Client: The target is the regulatory protein RecX from Bacteroidota, with this sequence: MTSTDTEEIMRNKAEIYCAAAERCLSDVTSKLIQWGASPEAMERILSHLLEERYLDEKRYAQAFVRDKYRFNGWGRLKIAMALRQKGIPNEPIDAGLNEIDEREYRQTLKALLQRKRKTVKGKTAYEQNGKLIRLALGKGYEMNEILRVLKQPTDEDSLE

The starting minibinder is: MPGLTPKEREAKRAEIIMKIEQVVEAIKSMLENLKRGRNEKEAIKYIKIYLDLARELLDELEEV

A model of the two together, with the target as the first chain:
């Protein structure tokens, strides 16, 4: 078996891998290493996948944002951090995050906090709010969004 | 937490630091309310909550 035949087999496997779900560059790189690709073969295969649009950082970020926001209830800060850790540049990350509908985002956060308020314990409303803030911050929601939902209107909204 | 890899530890540290940054910005916003005399009683109560949160996050960071 020639090295060209082996590389073509790995390229086809990588195409199938990318077709099954949106993948980021680091996902495919890890698979190619696992399959034993030389650095030169890996570079050619990755270039091919990018040129043929099997890999697309903007498309990956969009899918990741939709998935984590809608099914895991993550806020934008946690989503952005996770994408950065996967090596996605800021531009695709910001584009994906900007697709989130602001009203839907705030409603999701409001629903989360309303459900948790029923079970959170505290002697005062301020103690209860502190626990709710910690929860929502842990989900990656921005502090200004959390405070808006808890206080409506926020102190910053009164500037007009 | 037992068993975190170096990569997982670095990710956890980065997440905690990001949360602390959010808390610091909230404190700064409430200080502007104090400087301007707006909602002072509320601002003081929330600054106290934010200081407690920052302290808890720093404790968490020490354990990573």
């Amino acid at each position: 078996m020639t090295s060209t035949d082996t590389e073509e087999i790995m390229r086809n496997k990588a195409e199938i891998y990318c077709a099954a779900a949106e993948r980021c560059l680091s996902d495919v790189t890890s698979k190619l290493i696992q399959w034993g690709a030389s650095p030169e073969a890996m570079e050619r295969i990755l270039s091919h996948l990018l040129e043929e649009r099997y890999l697309d950082e903007k498309r990956y970020a969009q899918a990741f944002v939709r998935d984590k926001y809608r099914f895991n209830g993550w806020g934008r800060l946690k989503i952005a951090m996770a994408l950065r850790q996967k090596g996605i540049p800021n531009e695709p990350i910001d584009a994906g995050l900007n697709e989130i509908d602001e009203r839907e985002y705030r409603q999701t956060l409001k629903a989360l906090l309303q459900r948790k308020r029923k079970t959170v314990k505290g002697k005062t409303a301020y103690e209860q709010n502190g626990k709710l803030i910690r929860l929502a911050l842990g989900k990656g929601y921005e502090m200004n969004e959390i405070l808006r939902v808890l206080k409506q209107p926020t102190d910053e909204d009164s500037l007009e | 937490m037992p068993g975190l890899t170096p990569k997982e530890r670095e990710a956890k540290r980065a997440e905690i630091i990001m949360k602390i940054e959010q808390v610091v910005e909230a404190i700064k916003s409430m200080l502007e309310n104090l400087k301007r005399g707006r909602n002072e009683k509320e601002a003081i109560k929330y600054i106290k909550i934010y200081l407690d949160l920052a302290r808890e996050l720093l404790d968490e960071l020490e354990e990573v």

Consultant: All the structures and binding outcomes discussed here are computed predictions, not measurements.

Client: After the N33→Q/D59→E replacements in the binder, does binding to the target go down?

Consultant: No, it is predicted to stay level, so the starting design remains the parent, the best design so far and the one each mutant is made from. N33, in the binder's first helix, only grazes the target's D155, and Q33 has no lasting contact. Position 59, in the second helix, has none with either side chain. Conservative changes at such loosely involved positions seem to matter little.

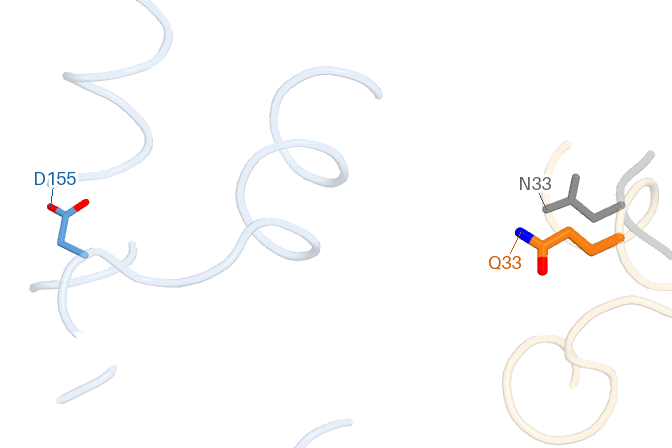
N33→Q beside the target's D155, with the old side chain in gray, the new one in orange and the target residue in blue. The close-ups each come from a single predicted structure, whose polar contacts are dashed; the description keeps to bonds found in a majority of the models.

Client: After E56→M, how well does this binder bind?

Consultant: Less well than before, according to the prediction, and the parent stays. E56, in the second helix, forms a salt bridge with the target's R134. Methionine can still lie against that arginine, but it has no negative charge, and packing alone apparently does not make up for the lost pairing.

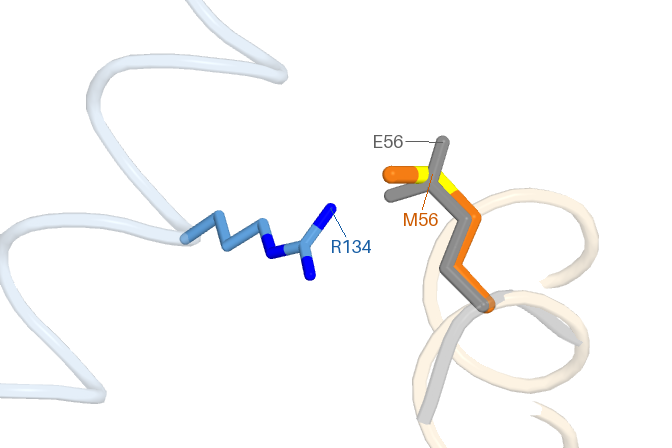
E56→M with the target's R134.

Client: In your opinion, does Y46→L push the affinity up or down?

Consultant: Predicted affinity goes down, so the replacement is dropped. Y46, in the second helix, rests against the target's Y126 and hydrogen bonds to its N129. Leucine keeps the contact with Y126, but its side chain cannot make the hydrogen bond. The binder's Y50 gains a contact with the target's M143, which does not appear to compensate.

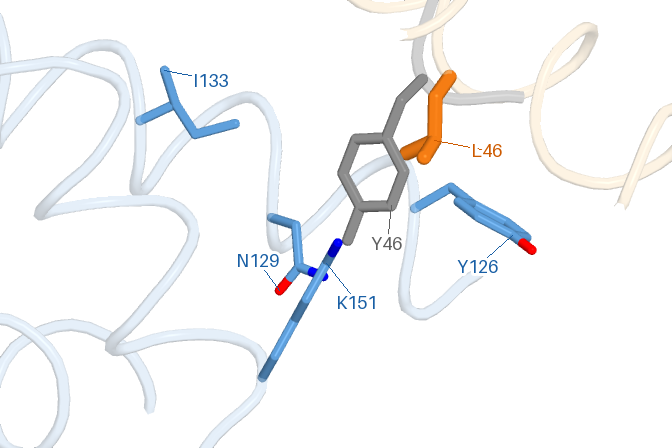
Y46→L among the target's Y126, N129, I133 and K151.

Client: Is the N39→T/E56→R mutant predicted to bind the target more strongly?

Consultant: No, it is predicted to bind far more weakly, and the parent is unchanged. The mutant cannot be placed reliably on the target, so there are no new contacts to read. The binder's N39 is a loop residue with no stable contact, while E56→R puts a positive charge where a negative one pairs with the target's R134. Repulsion is a likely cause, though this mutant does not separate the two replacements.

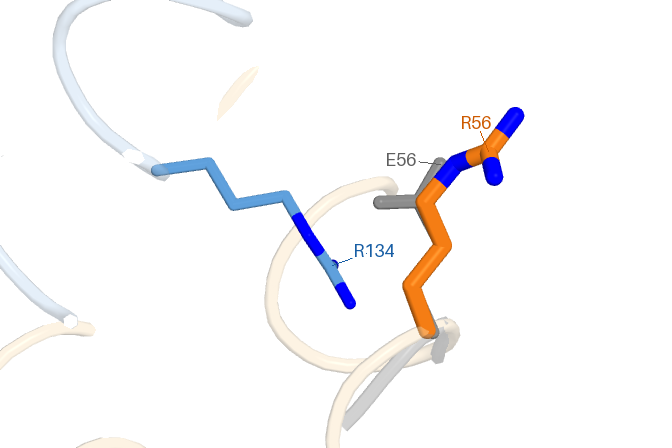
E56→R laid onto the parent's pose, beside the target's R134.

Client: With E25→I, does binding go down?

Consultant: No, predicted binding goes up instead, and this mutant becomes the parent. E25, in the first helix, has no persistent contact with the target, and I25 only brushes the target's N144. Trading a charge for a nonpolar side chain at the edge of the interface may help, but the contacts do not really explain the gain.

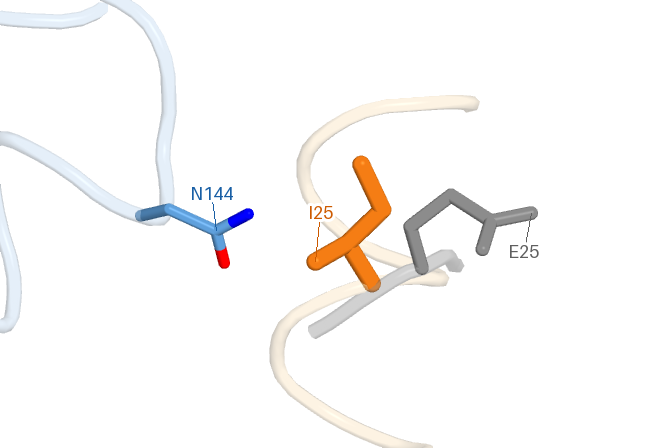
E25→I near the target's N144.

Client: How well does the binder do after A11→Y/A26→V?

Consultant: It is expected to bind less well than the parent, so neither replacement is kept. Both put larger side chains on the first helix. Y11 adds the target's M81 to the contact that alanine makes with its Q85, and V26 reaches the target's L147 as well as its M143.

The pose also shifts. The binder's V23 and Y50 now meet the target's M143, and the binder's N39 meets the target's L159. Meanwhile, the binder's Q22 stops packing against the target's L137 and M143, and the binder's K45 leaves the target's Y126. The added bulk may push the binder out of a better fit, but neither replacement can be blamed alone.

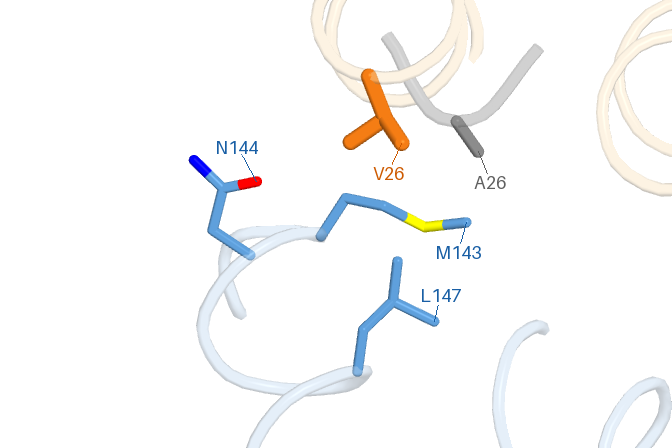
A26→V with the target's M143, N144 and L147.

Client: Would you say M18→R/E56→W moves the affinity up or down?

Consultant: Down, and by a long way in the prediction, so the parent stands. No dependable bound arrangement emerges. In the parent, M18 on the first helix lies against the target's nonpolar L77 and M81, and E56 pairs with the target's R134. Arginine brings a charge to that greasy patch, while tryptophan removes the salt bridge. Either or both could be responsible.

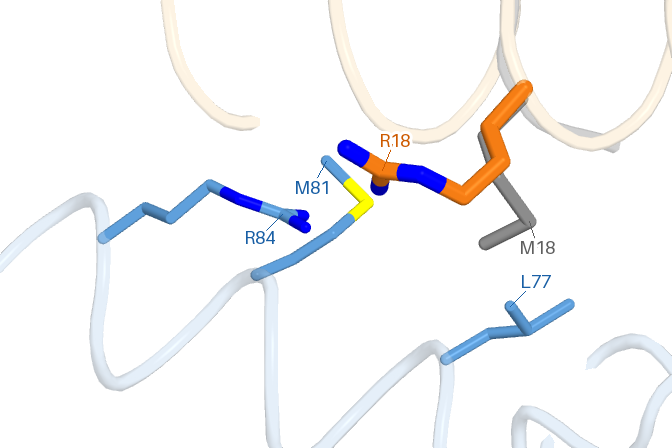
M18→R laid onto the parent's pose, with the target's L77, M81 and R84.

Client: Is L53→E/E56→H predicted to give stronger binding?

Consultant: No, the modelled binding is weaker, and the mutant is set aside. L53, in the second helix, packs against the target's R134. E53 keeps that contact and adds a salt bridge to it, while H56 loses the original bridge and has no steady partner. Moving the acid one helical turn seems a poor substitute for leucine at 53 with glutamate at 56, although the cost of each change is unknown.

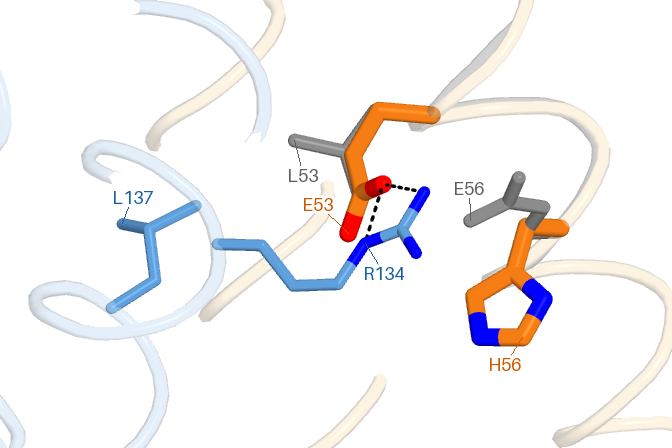
L53→E/E56→H with the target's R134 and L137.

Client: After the I49→F replacement, does binding fall?

Consultant: No, it is predicted to rise sharply, and this mutant is the new parent, carrying I25 with it. I49, in the second helix, touches the target's Y126. Phenylalanine keeps that contact and extends to the target's G130 and I133. Glycine has no side chain, so it leaves room on the surface of the target's helix, and a broad, flat ring plausibly fills that room better than isoleucine.

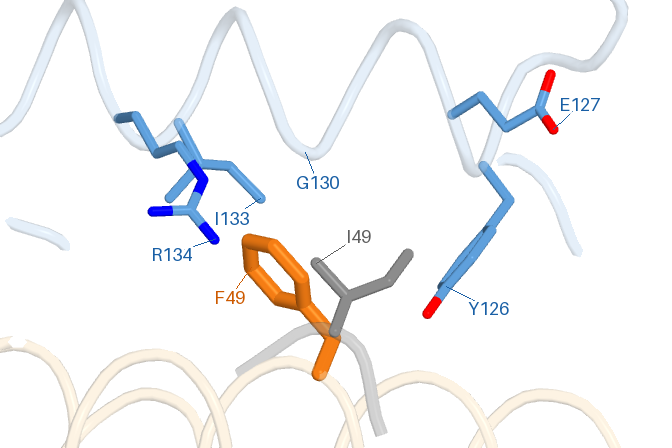
I49→F among the target's Y126, E127, G130, I133 and R134.

Client: After K45→N, how well does it bind?

Consultant: Probably less well, going by the prediction, so lysine stays. K45, in the second helix, lies against the target's Y126. Asparagine also touches Y126 and adds a hydrogen bond involving the backbone, while the binder's F49 gains contact with the target's R134. Those contacts do not account for the loss. Lysine's longer chain may simply cover the tyrosine ring better.

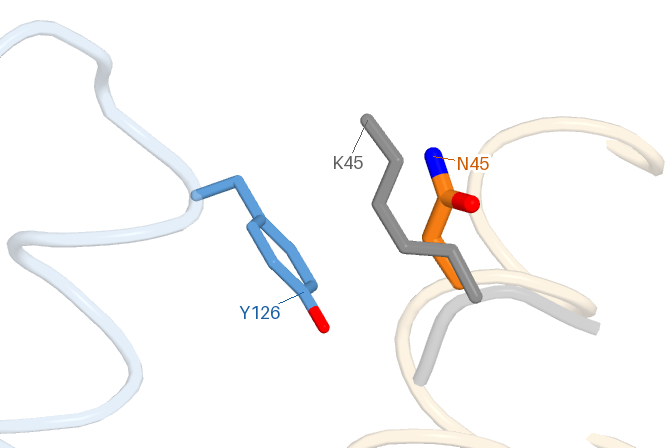
K45→N with the target's Y126.

Client: Which way do you think Q22→M pushes the affinity?

Consultant: Steeply down, as computed, and the parent is retained. Q22, in the first helix, nestles among the target's L77, L137 and M143 and hydrogen bonds to the backbone of M143. With methionine, the binder has no trustworthy position on the target. A nonpolar side chain might look suited to those neighbours, but it cannot replace the amide's hydrogen bond, which probably helps fix the helix in place.

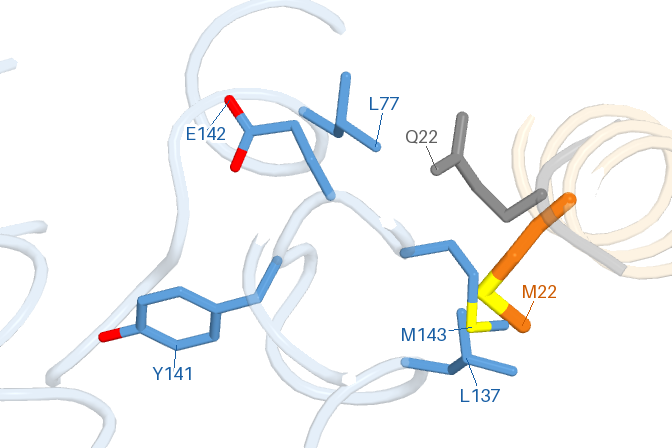
Q22→M laid onto the parent's pose, with the target's L77, L137, Y141, E142 and M143.

Client: Is the E56→S mutant expected to bind more strongly?

Consultant: No, it is expected to bind much more weakly, so glutamate stays. Serine hydrogen bonds to the target's R134 in place of the salt bridge. Other contacts of the current parent disappear too: binder I25 with target M143, binder Y50 with target I133, and the hydrogen bond from binder Y46 to target N129. A short, neutral partner for the arginine seems insufficient to keep the wider interface seated.

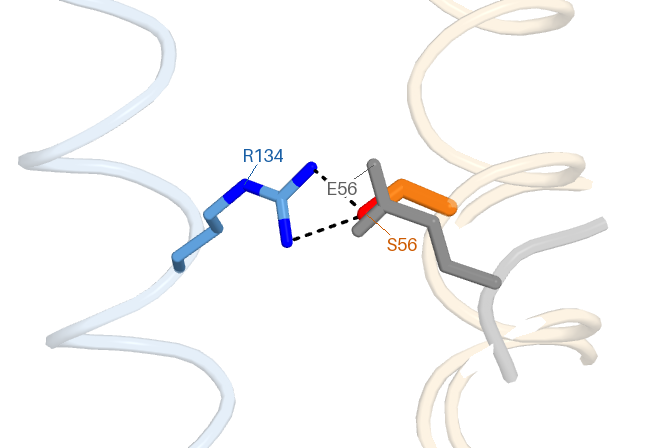
E56→S with the target's R134.

Client: If Y46→L is made in the current parent, does binding go down?

Consultant: Yes, predicted binding drops a great deal, and the replacement is not kept. The binder's Y46 packs against the target's Y126 and hydrogen bonds to its N129. Here leucine loses both interactions and touches the target's P153 instead. The nearby F49 on the binder apparently does not make the tyrosine dispensable.

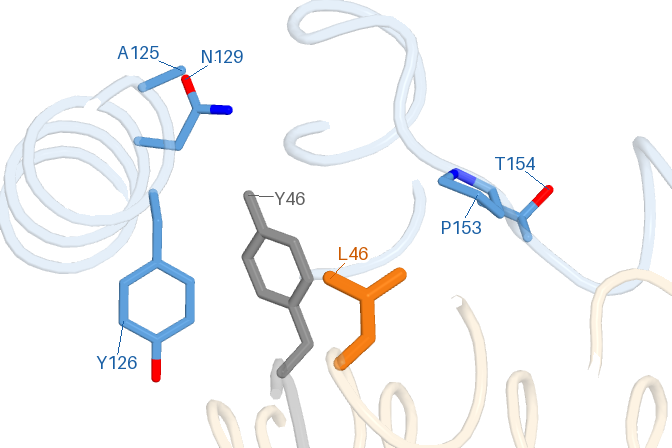
Y46→L with the target's A125, Y126, N129, P153 and T154.

Client: How well does the binder bind after Y50→F/L53→W?

Consultant: Better than before, the prediction suggests, and this mutant becomes the parent. Both positions are in the second helix. F50 touches the target's I133 and M143, as tyrosine does. Where L53 meets only the target's R134, tryptophan spreads across its I133, R134 and L137.

The pose shifts as well. The binder's K45 gains a backbone hydrogen bond with the target's Y126, binder Y46 packs against target N129, and binder F49 exchanges target I133 for R134. The salt bridge from binder E15 to target K78 is lost. Wider nonpolar coverage by tryptophan is a plausible reason for the gain, but the credit belongs to the pair.

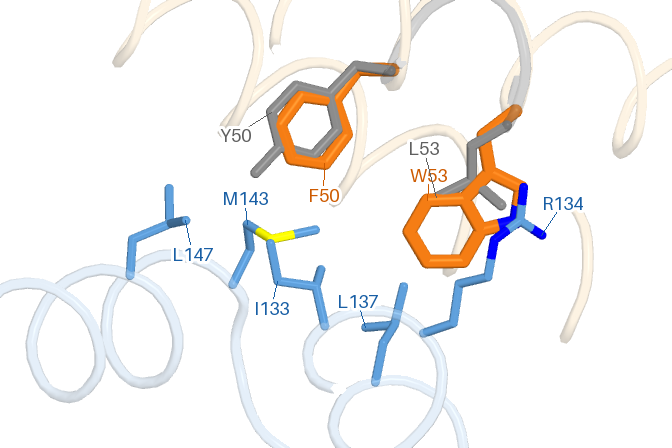
Y50→F/L53→W with the target's I133, R134, L137, M143 and L147.

Client: In your view, does R38→K raise or lower the affinity?

Consultant: Neither, it seems from the prediction, so the parent keeps arginine. Position 38 is in a loop of the binder, and neither side chain holds a contact with the target. The positive charge is also preserved, which fits the level result.

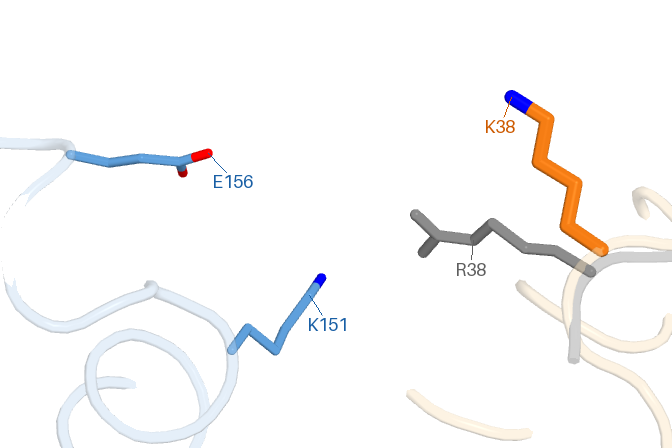
R38→K with the target's K151 and E156.

Client: Is the R38→I/Y46→L mutant predicted to bind more tightly?

Consultant: No, its predicted binding is far weaker, and the parent stays. Binder position 38 still makes no lasting contact. L46 touches the target's Y126 but loses both the packing and the hydrogen bond with its N129. Since Y46→L alone does harm in earlier parents, it is the likelier cause, though a contribution from R38→I cannot be excluded.

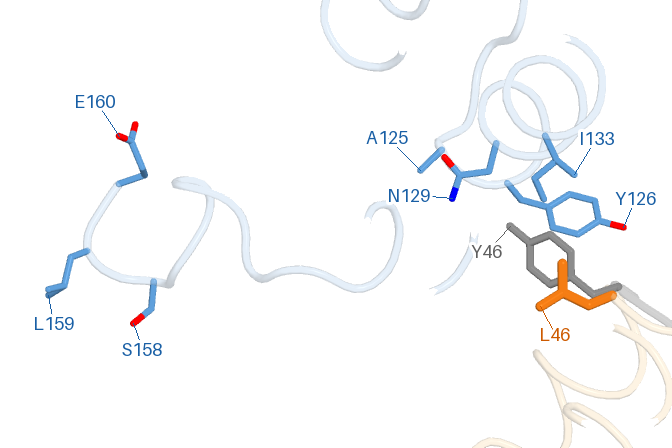
Y46→L with target residues including Y126, N129, I133 and L159.

Client: Which design comes out best overall?

Consultant: The one carrying E25→I/I49→F/Y50→F/L53→W. It is predicted to bind far better than the starting design, and its interface is modelled with confidence. Its sequence is: MPGLTPKEREAKRAEIIMKIEQVVIAIKSMLENLKRGRNEKEAIKYIKFFLDWARELLDELEEV

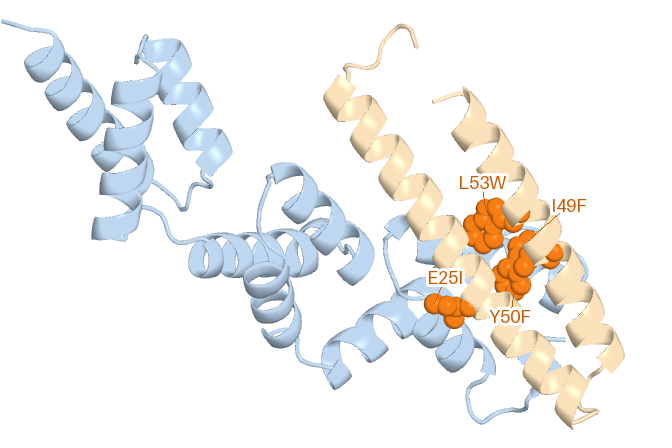
The whole final complex, with the target in pale blue, the binder in pale orange and the side chains that differ from the start as orange spheres.

Client: What does this target want from a binder, then?

Consultant: The predictions favor aromatic side chains along the binder's second helix. F49 covers the target's Y126, G130 and R134, while F50 and W53, favored as a pair, cover its I133, R134, L137 and M143. On the first helix, nonpolar M18 meets the target's L77, and isoleucine is preferred to glutamate at 25, for unclear reasons.

They also favor specific polar partners around that packing: glutamine at binder position 22 for the backbone of the target's M143, tyrosine at 46 for the target's Y126 and N129, and glutamate at 56 for its R134. Lysine does better than asparagine at 45.

Conservative changes at binder positions 33, 38 and 59 make little predicted difference. The changes to avoid are neutralizing or reversing the charge at 56, putting nonpolar side chains in place of the hydrogen bonding ones at 22 and 46, and enlarging the alanines at 11 and 26 together. Charges at 18 and 53 are also suspect, although each appears only alongside the loss of E56.